# Mutating an antibody Fv against a CHCC-type zinc finger

The target is a zinc finger CHCC-type domain-containing protein.

Target sequence: MTQAIIELLAKDLNPQGGVFCPSPKADMKIWNTHPKVYLDVAHTGEAKCPYCGTVYRLKAGEVVRAGH

Starting Fv, numbered sequentially along each chain: VH: QVQLVQSGAEVKKPGSSVKVSCKASGYTFTDYYISWVRQAPGQGLEYLGIISPYLDYANYNEKFKGRVTITADKSTSTAYMELSSLRSEDTAVYYCAREGSEYDDDGYGMTVWGQGTMVTVSS VL: DVVMTQSPLSLPVTLGQPASISCRSSQSVDDDDGDSYLYWFQQRPGQSPRRLIYEATNRASGVPDRFSGSGSGTDFTLKISRVEAEDVGVYYCMQDLYEPVTFGQGTKLEIK

Here is the predicted structure of the unmutated complex.
Amino acid sequence: MTQAIIELLAKDLNPQGGVFCPSPKADMKIWNTHPKVYLDVAHTGEAKCPYCGTVYRLKAGEVVRAGH
Amino acid sequence: QVQLVQSGAEVKKPGSSVKVSCKASGYTFTDYYISWVRQAPGQGLEYLGIISPYLDYANYNEKFKGRVTITADKSTSTAYMELSSLRSEDTAVYYCAREGSEYDDDGYGMTVWGQGTMVTVSS
Amino acid sequence: DVVMTQSPLSLPVTLGQPASISCRSSQSVDDDDGDSYLYWFQQRPGQSPRRLIYEATNRASGVPDRFSGSGSGTDFTLKISRVEAEDVGVYYCMQDLYEPVTFGQGTKLEIK
């Protein structure tokens, strides 16, 4: 019913400001198993997986310093 | 055997909408994603979006956001793609495709394709 | 969007001879484990596309062993060791690591 929300710290992002879904922490079921996809989190503070709808969100107050 | 059967060809006027169906059989409909791809005559393949029938959750190529609606009906194992505000550039064959799964040992990707639905937009 | 660039766009081949198709992506399509999210499709005249290769190198079930894929990162190749008449069609590469899913422009293989 409710889509999963994963809160992130700035250090959880890769150098380009994103993450992959599924997360290593995810409990993948047969119905939500999908290929890995890159999600850009840094630009807006959150991204939603196009397959399973999991939302990855920077915790309030986190500051991301892109490689310029 | 896994099969996707699409609705028949359509001829539409500019400004109208079209809704293409994709009926799945031979597998558990809610276990797999359905993608939609189109191909204008003599042109390449263009991705429209994807739906999880289990989650009833669709995601769209930004290029088509606002004009494309993708839905699924679990009770009939049928996915639908609706494209609104049609233009002549929307003339294409529209395909549905089932995403693969690690559970089938045939990997990811668009493993099973429908036969295609020709949509012609002309005045 | 990740741009997938195929070459050549037209590939006339003599029956029984090898064919090679290149696909280059505008950025790496490898994940953090080094797996390449690169696929090859065949579309015969008048037919739906058919997946040939997944994850750059894995041949799909039912695909003849004369088809092989190689490459990683941004540079990928589909090879046909001996072209047969049934291989006529258009070949597309695709990536699905980055939104949106994108395809190459296609390579039309013809028998000369």
């Amino acid at each position: 019913m409710t889509q999963a929300i994963i809160e992130l710290l700035a250090k959880d992002l890769n150098p380009q400001g994103g993450v992959f879904c599924p997360s290593p922490k995810a409990d993948m079921k047969i119905w939500n198993t999908h290929p890995k996809v890159y999600l850009d989190v840094a630009h807006t503070g959150e991204a939603k997986c196009p397959y399973c709808g999991t939302v990855y969100r920077l915790k309030a107050g986190e500051v991301v310093r892109a490689g310029h | 055997q896994v099969q996707l059967v699409q609705s028949g060809a359509e001829v539409k006027k500019p400004g109208s909408s079209v809704k293409v169906s994709c009926k799945a059989s031979g597998y558990t409909f809610t276990d797999y994603y359905i993608s939609w791809v189109r191909q204008a005559p003599g042109q390449g393949l263009e991705y429209l979006g994807i739906i999880s029938p289990y989650l009833d959750y669709a995601n769209y190529n930004e290029k088509f956001k606002g004009r494309v609606t993708i839905t699924a009906d679990k009770s009939t194992s049928t996915a639908y793609m609706e494209l609104s505000s049609l233009r002549s550039e929307d003339t294409a064959v529209y395909y549905c495709a089932r995403e693969g799964s690690e559970y089938d040992d045939d990997g990811y990707g668009m493993t099973v394709w429908g036969q295609g639905t020709m949509v012609t937009v002309s005045s | 969007d990740v741009v997938m660039t195929q070459s050549p766009l037209s590939l006339p081949v003599t029956l029984g001879q090898p064919a090679s198709i290149s696909c280059r992506s505008s950025q790496s399509v490898d994940d953090d484990d080094g797996d390449s999210y690169l696929y090859w499709f065949q579309q015969r005249p008048g037919q739906s596309p058919r997946r040939l290769i997944y994850e750059a190198t894995n041949r799909a079930s039912g695909v003849p062993d004369r088809f092989s894929g190689s490459g990683s990162g941004t540079d990928f190749t589909l090879k046909i060791s001996r072209v047969e008449a049934e291989d006529v069609g258009v070949y597309y590469c695709m990536q699905d690591l980055y939104e949106p899913v994108t395809f190459g422009q296609g390579t039309k293989l013809e028998i000369k």

Every structure and outcome described here is a model's prediction, not a laboratory measurement.

## Heavy-chain Y108L

Heavy-chain Y108, in CDR-H3, rests against target H34 and P35 and hydrogen-bonds to the H34 backbone. Replacing it with leucine has a strongly negative predicted effect, so the starting design remains the parent sequence. The mutant cannot be placed reliably on the target. Leucine is hydrophobic, but it lacks the flat ring and hydroxyl that this site probably needs.

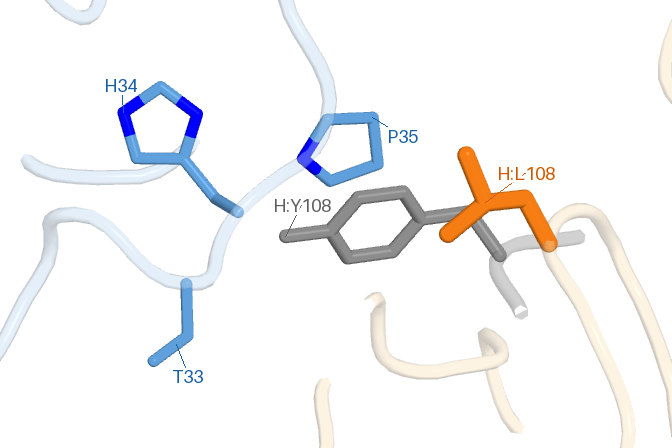
Heavy-chain Y108L beside target T33, H34 and P35, with the old side chain gray, the new one orange and target residues blue. Each close-up shows one of several predicted models, with close polar atoms joined by dashes; a bond that most other predictions lack is treated as absent in the text.

## Heavy-chain Y108M

Methionine now replaces the same tyrosine against target H34 and P35. The predicted effect is strongly negative, and the mutation is discarded. No dependable binding geometry emerges, which suggests that a flexible hydrophobic chain cannot stand in for tyrosine either.

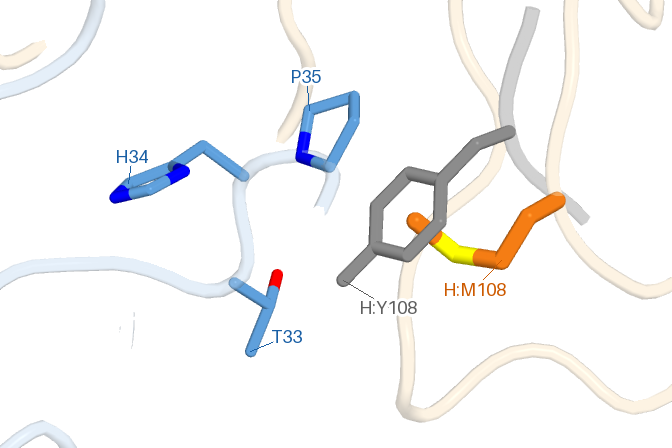
Heavy-chain Y108M with target T33, H34 and P35.

## Heavy-chain Y54R

In CDR-H2, heavy-chain Y54 lies against target W31. Changing it to arginine is predicted to be about neutral, and the parent sequence is kept. R54 still touches W31, although heavy-chain D31 loses contact with target I30. Arginine's flat, charged tip can lie on an aromatic ring, which may explain the tolerance.

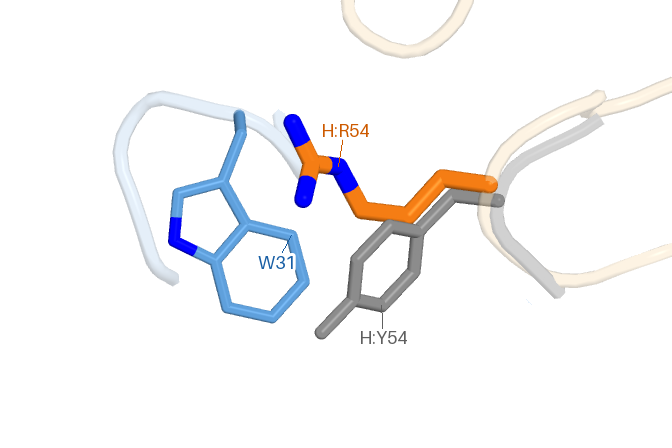
Heavy-chain Y54R with target W31.

## Light-chain D32T

Light-chain D32, in CDR-L1, contacts target F20 and forms a salt bridge with target K36. With threonine here the predicted effect is negative, so aspartate stays. The modelled complex is too uncertain to assign new contacts, but losing a negative charge beside the lysine is a plausible cause.

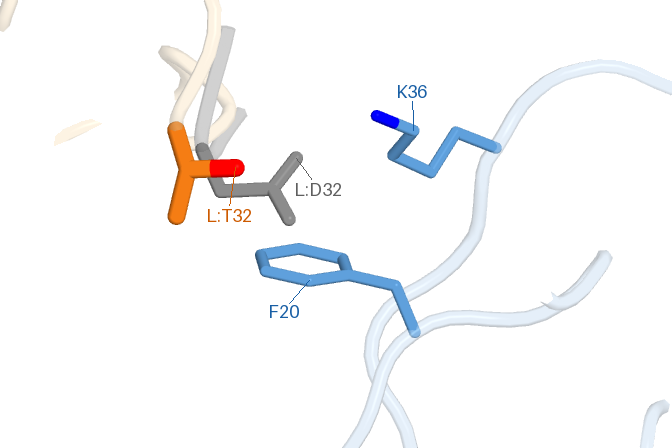
Light-chain D32T with target F20 and K36.

## Heavy-chain Y108N

This mutant puts asparagine in place of heavy-chain Y108, which touches target H34 and P35 and bonds to the H34 backbone. A strongly negative predicted effect rules it out, and its position on the target is unresolved. Asparagine can form hydrogen bonds but is much shorter. Taken with leucine and methionine, it suggests that the site needs tyrosine's ring, its far-reaching hydroxyl, or both.

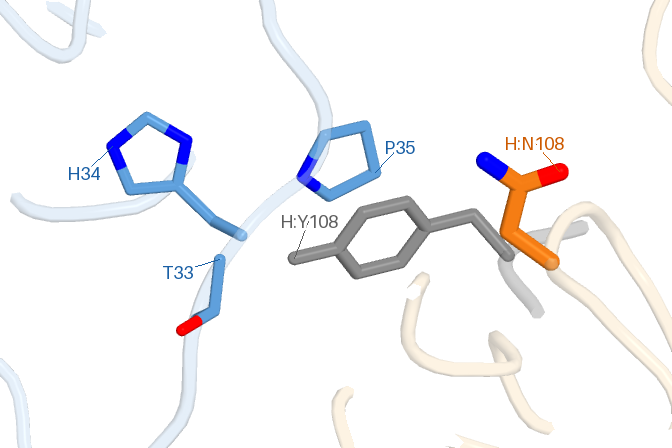
Heavy-chain Y108N with target T33, H34 and P35.

## Heavy-chain Y33Q

Heavy-chain Y33, in CDR-H1, sits against target H34 and Y51. Substituting glutamine gives a negative predicted effect and leaves the parent sequence unchanged. The mutant has no trustworthy docked arrangement. An amide probably covers these aromatic neighbours less well than a ring does.

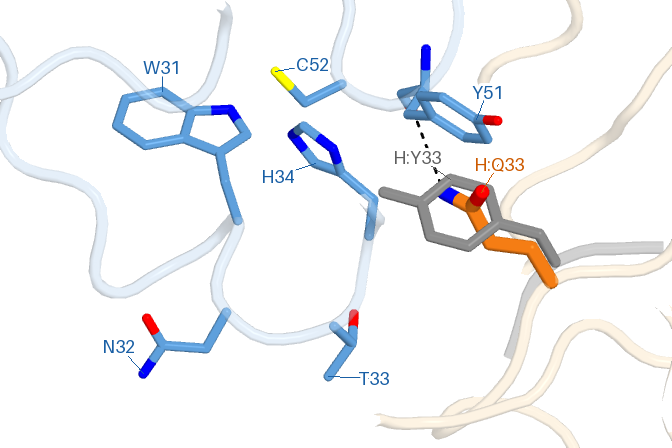
Heavy-chain Y33Q amid target residues including W31, H34 and Y51.

## Heavy-chain Y33S

Here the tyrosine beside target H34 and Y51 becomes serine. The predicted effect is negative, and heavy-chain Y33 is retained. S33 makes no consistent contact with the target, while heavy-chain L55 picks up target M1. Serine keeps a hydroxyl on a much shorter side chain, so this result, like glutamine's, points to the ring's bulk and reach.

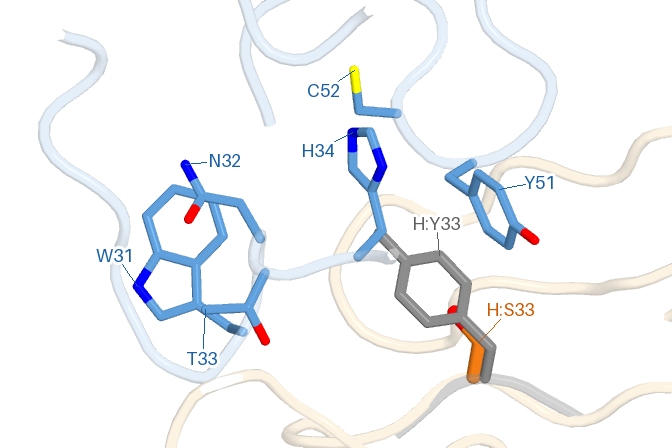
Heavy-chain Y33S amid target residues including W31, H34 and Y51.

## Light-chain E99Y

Light-chain E99, in CDR-L3, touches target P50. Changing it to tyrosine has a positive predicted effect, and this mutant becomes the parent sequence.

Y99 also rests on P50. Elsewhere, heavy-chain Y57 loses its hydrogen bond to the target C49 backbone, and light-chain Y37 loses contact with target P35. Aromatic rings often stack well on proline, so tyrosine probably suits this nonpolar surface better than a carboxylate, by enough to outweigh those losses.

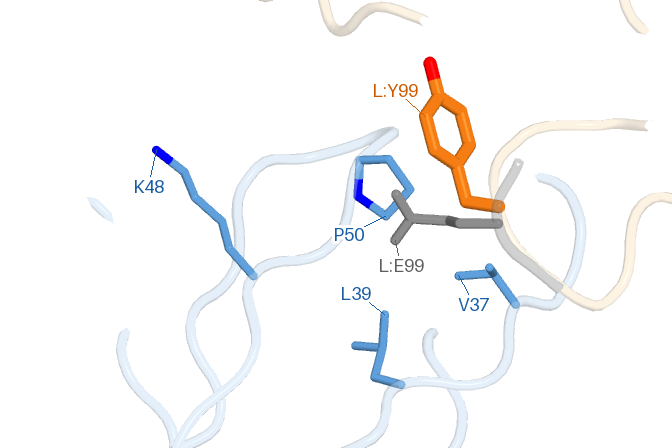
Light-chain E99Y with target V37, L39, K48 and P50.

## Light-chain Y99Q

The new light-chain Y99, against target P50, is exchanged for glutamine. The effect is predicted to be negative, so tyrosine stays. Q99 still reaches P50, heavy-chain Y57 regains its bond to the target C49 backbone, and heavy-chain Y33 and E99 gain contacts with target N32 and P35, respectively. These additions apparently do not compensate for the missing ring.

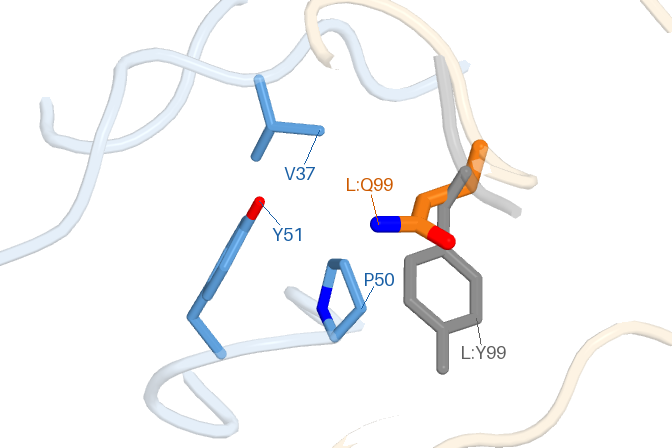
Light-chain Y99Q with target V37, P50 and Y51.

## Light-chain Y99A

Alanine next replaces light-chain Y99 at target P50. Its predicted effect is negative, and the parent sequence stands. A99 only grazes target V37 and P50. Heavy-chain Y33 and Y57 gain hydrogen bonds to the target backbone at N32 and C49, respectively, while heavy-chain D31 leaves target I30. A methyl group is probably too small to cover the proline.

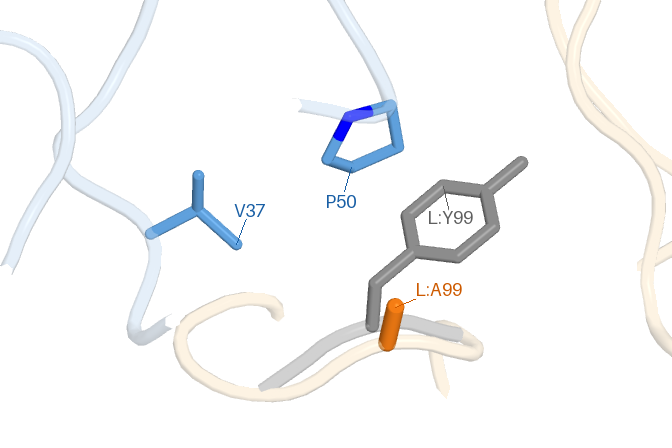
Light-chain Y99A with target V37 and P50.

## Heavy-chain I50Y

Heavy-chain I50, in CDR-H2, contacts target Y51. When it becomes tyrosine, the predicted effect is strongly negative, and the mutation is dropped. No reliable complex is available to show why. One possibility is that a space suited to isoleucine cannot hold the larger ring.

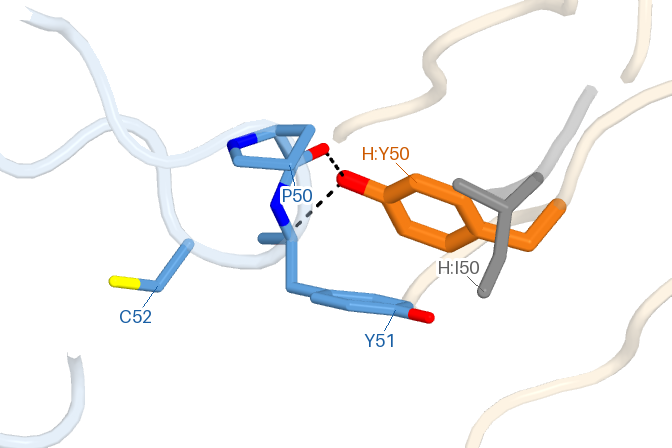
Heavy-chain I50Y with target P50, Y51 and C52.

## Heavy-chain N59D

Heavy-chain N59, a CDR-H2 residue against target P50, is changed to aspartate. The predicted effect is negative, so asparagine remains.

D59 keeps the P50 contact, and light-chain Y99 gains a contact with target V37 and a hydrogen bond to target Y51. Heavy-chain Y57 recovers its bond to the target C49 backbone, but heavy-chain Y108 loses its bond to the target H34 backbone, and heavy-chain D31 parts from target I30. Because aspartate and asparagine are similar in shape, the likely cost is placing a charge against proline.

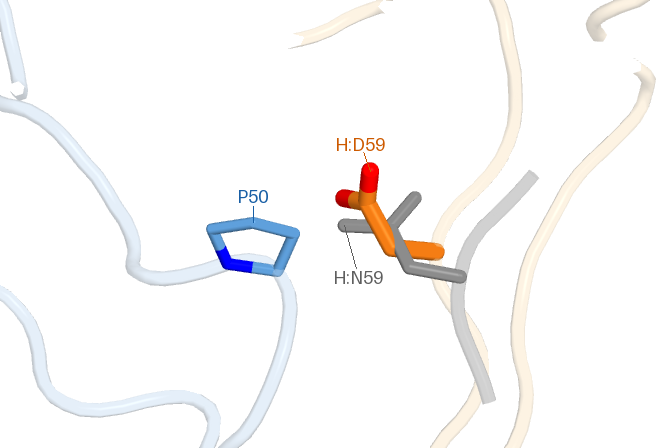
Heavy-chain N59D with target P50.

## Light-chain D96S

Light-chain D96, in CDR-L3, only brushes target P35, K36 and Y51. Serine here has a positive predicted effect and joins light-chain Y99 in the parent sequence.

S96 touches the same residues just as lightly, and the contact changes appear in the other chain. Heavy-chain Y33 gains a hydrogen bond to the target W31 backbone, heavy-chain L55 settles against W31, and heavy-chain Y54 meets target I30 as heavy-chain D31 leaves it. The local contacts do not explain the gain. Removing a partly buried charge may let the Fv sit more comfortably.

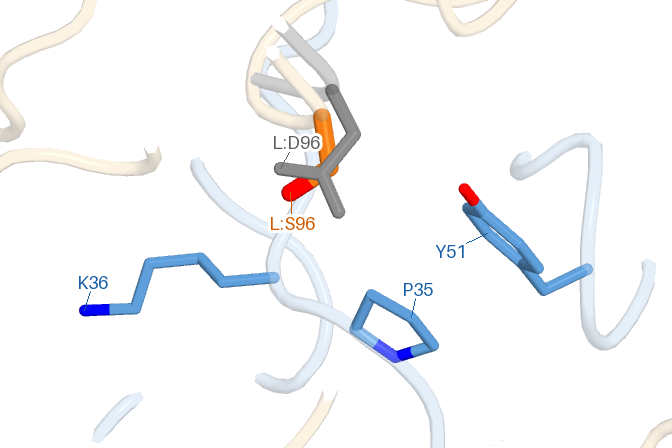
Light-chain D96S with target P35, K36 and Y51.

## Light-chain Y99K

Light-chain Y99, which now lies against target P50 and Y51, is mutated to lysine. With a negative predicted effect, the mutant is set aside.

K99 keeps both contacts and hydrogen-bonds to Y51. Heavy-chain Y57 gains contact with target P50 and a bond to the C49 backbone, while heavy-chain Y33 trades its bond to the target W31 backbone for contact with N32. Heavy-chain Y54 and E102 lose target I30 and M28, respectively. As with glutamate and glutamine, a flexible polar chain seems a poorer partner for this patch than a ring.

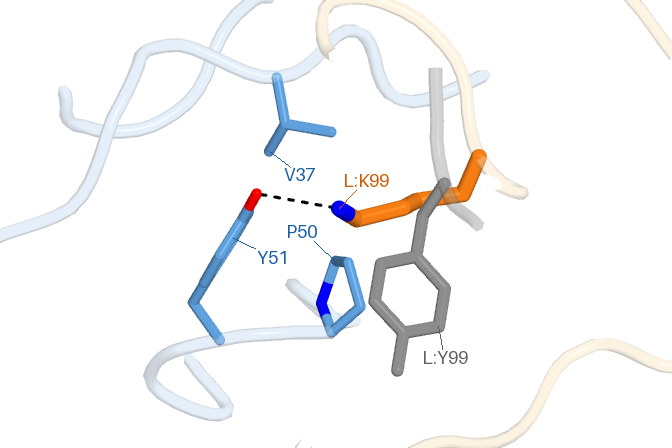
Light-chain Y99K with target V37, P50 and Y51.

## Heavy-chain E99T

Heavy-chain E99, in CDR-H3, makes only glancing contact with target P35. The predicted effect of threonine here is roughly neutral, and the parent sequence is unchanged. T99 sits more firmly against P35, but heavy-chain E102 loses target M28, and heavy-chain Y108 loses target T33 and its bond to the H34 backbone. The gain and losses may cancel.

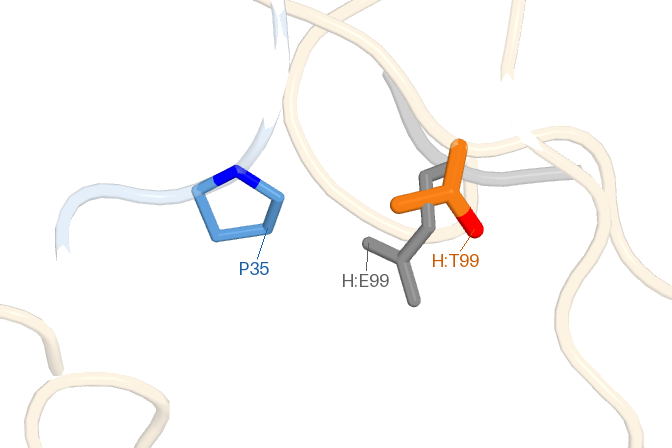
Heavy-chain E99T with target P35.

## Light-chain E99Y and D96S together

The best design carries light-chain E99Y and D96S. Relative to the start, their combined predicted effect is strongly positive, although the modelled interface is only moderately certain.

Final Fv: VH: QVQLVQSGAEVKKPGSSVKVSCKASGYTFTDYYISWVRQAPGQGLEYLGIISPYLDYANYNEKFKGRVTITADKSTSTAYMELSSLRSEDTAVYYCAREGSEYDDDGYGMTVWGQGTMVTVSS VL: DVVMTQSPLSLPVTLGQPASISCRSSQSVDDDDGDSYLYWFQQRPGQSPRRLIYEATNRASGVPDRFSGSGSGTDFTLKISRVEAEDVGVYYCMQSLYYPVTFGQGTKLEIK

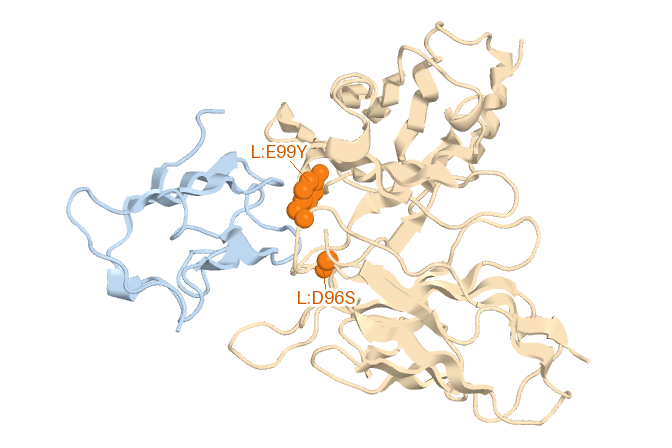
The whole final complex, with the target pale blue, the binder pale orange and the side chains from light-chain E99Y and D96S as orange spheres.

The predictions favor aromatic side chains against this target's histidine, proline and tyrosine rings. Tyrosine is the best residue tried at heavy-chain 108 against target H34 and P35, at heavy-chain 33 against H34 and Y51, and at light-chain 99 against P50 and Y51. Heavy-chain 54, beside target W31, accepts tyrosine or arginine. Heavy-chain L55 and Y57 and light-chain D31, Y37, L97 and Y98 also support the modelled interface, but their preferences are untested.

Charge depends on its surroundings. The predictions prefer aspartate to threonine at light-chain 32, near target K36, yet favor uncharged residues at light-chain 96 and 99 and heavy-chain 59. They argue against enlarging heavy-chain I50 to tyrosine, placing charges against target P50, or trading the key rings for smaller or more flexible side chains, even when new hydrogen bonds appear.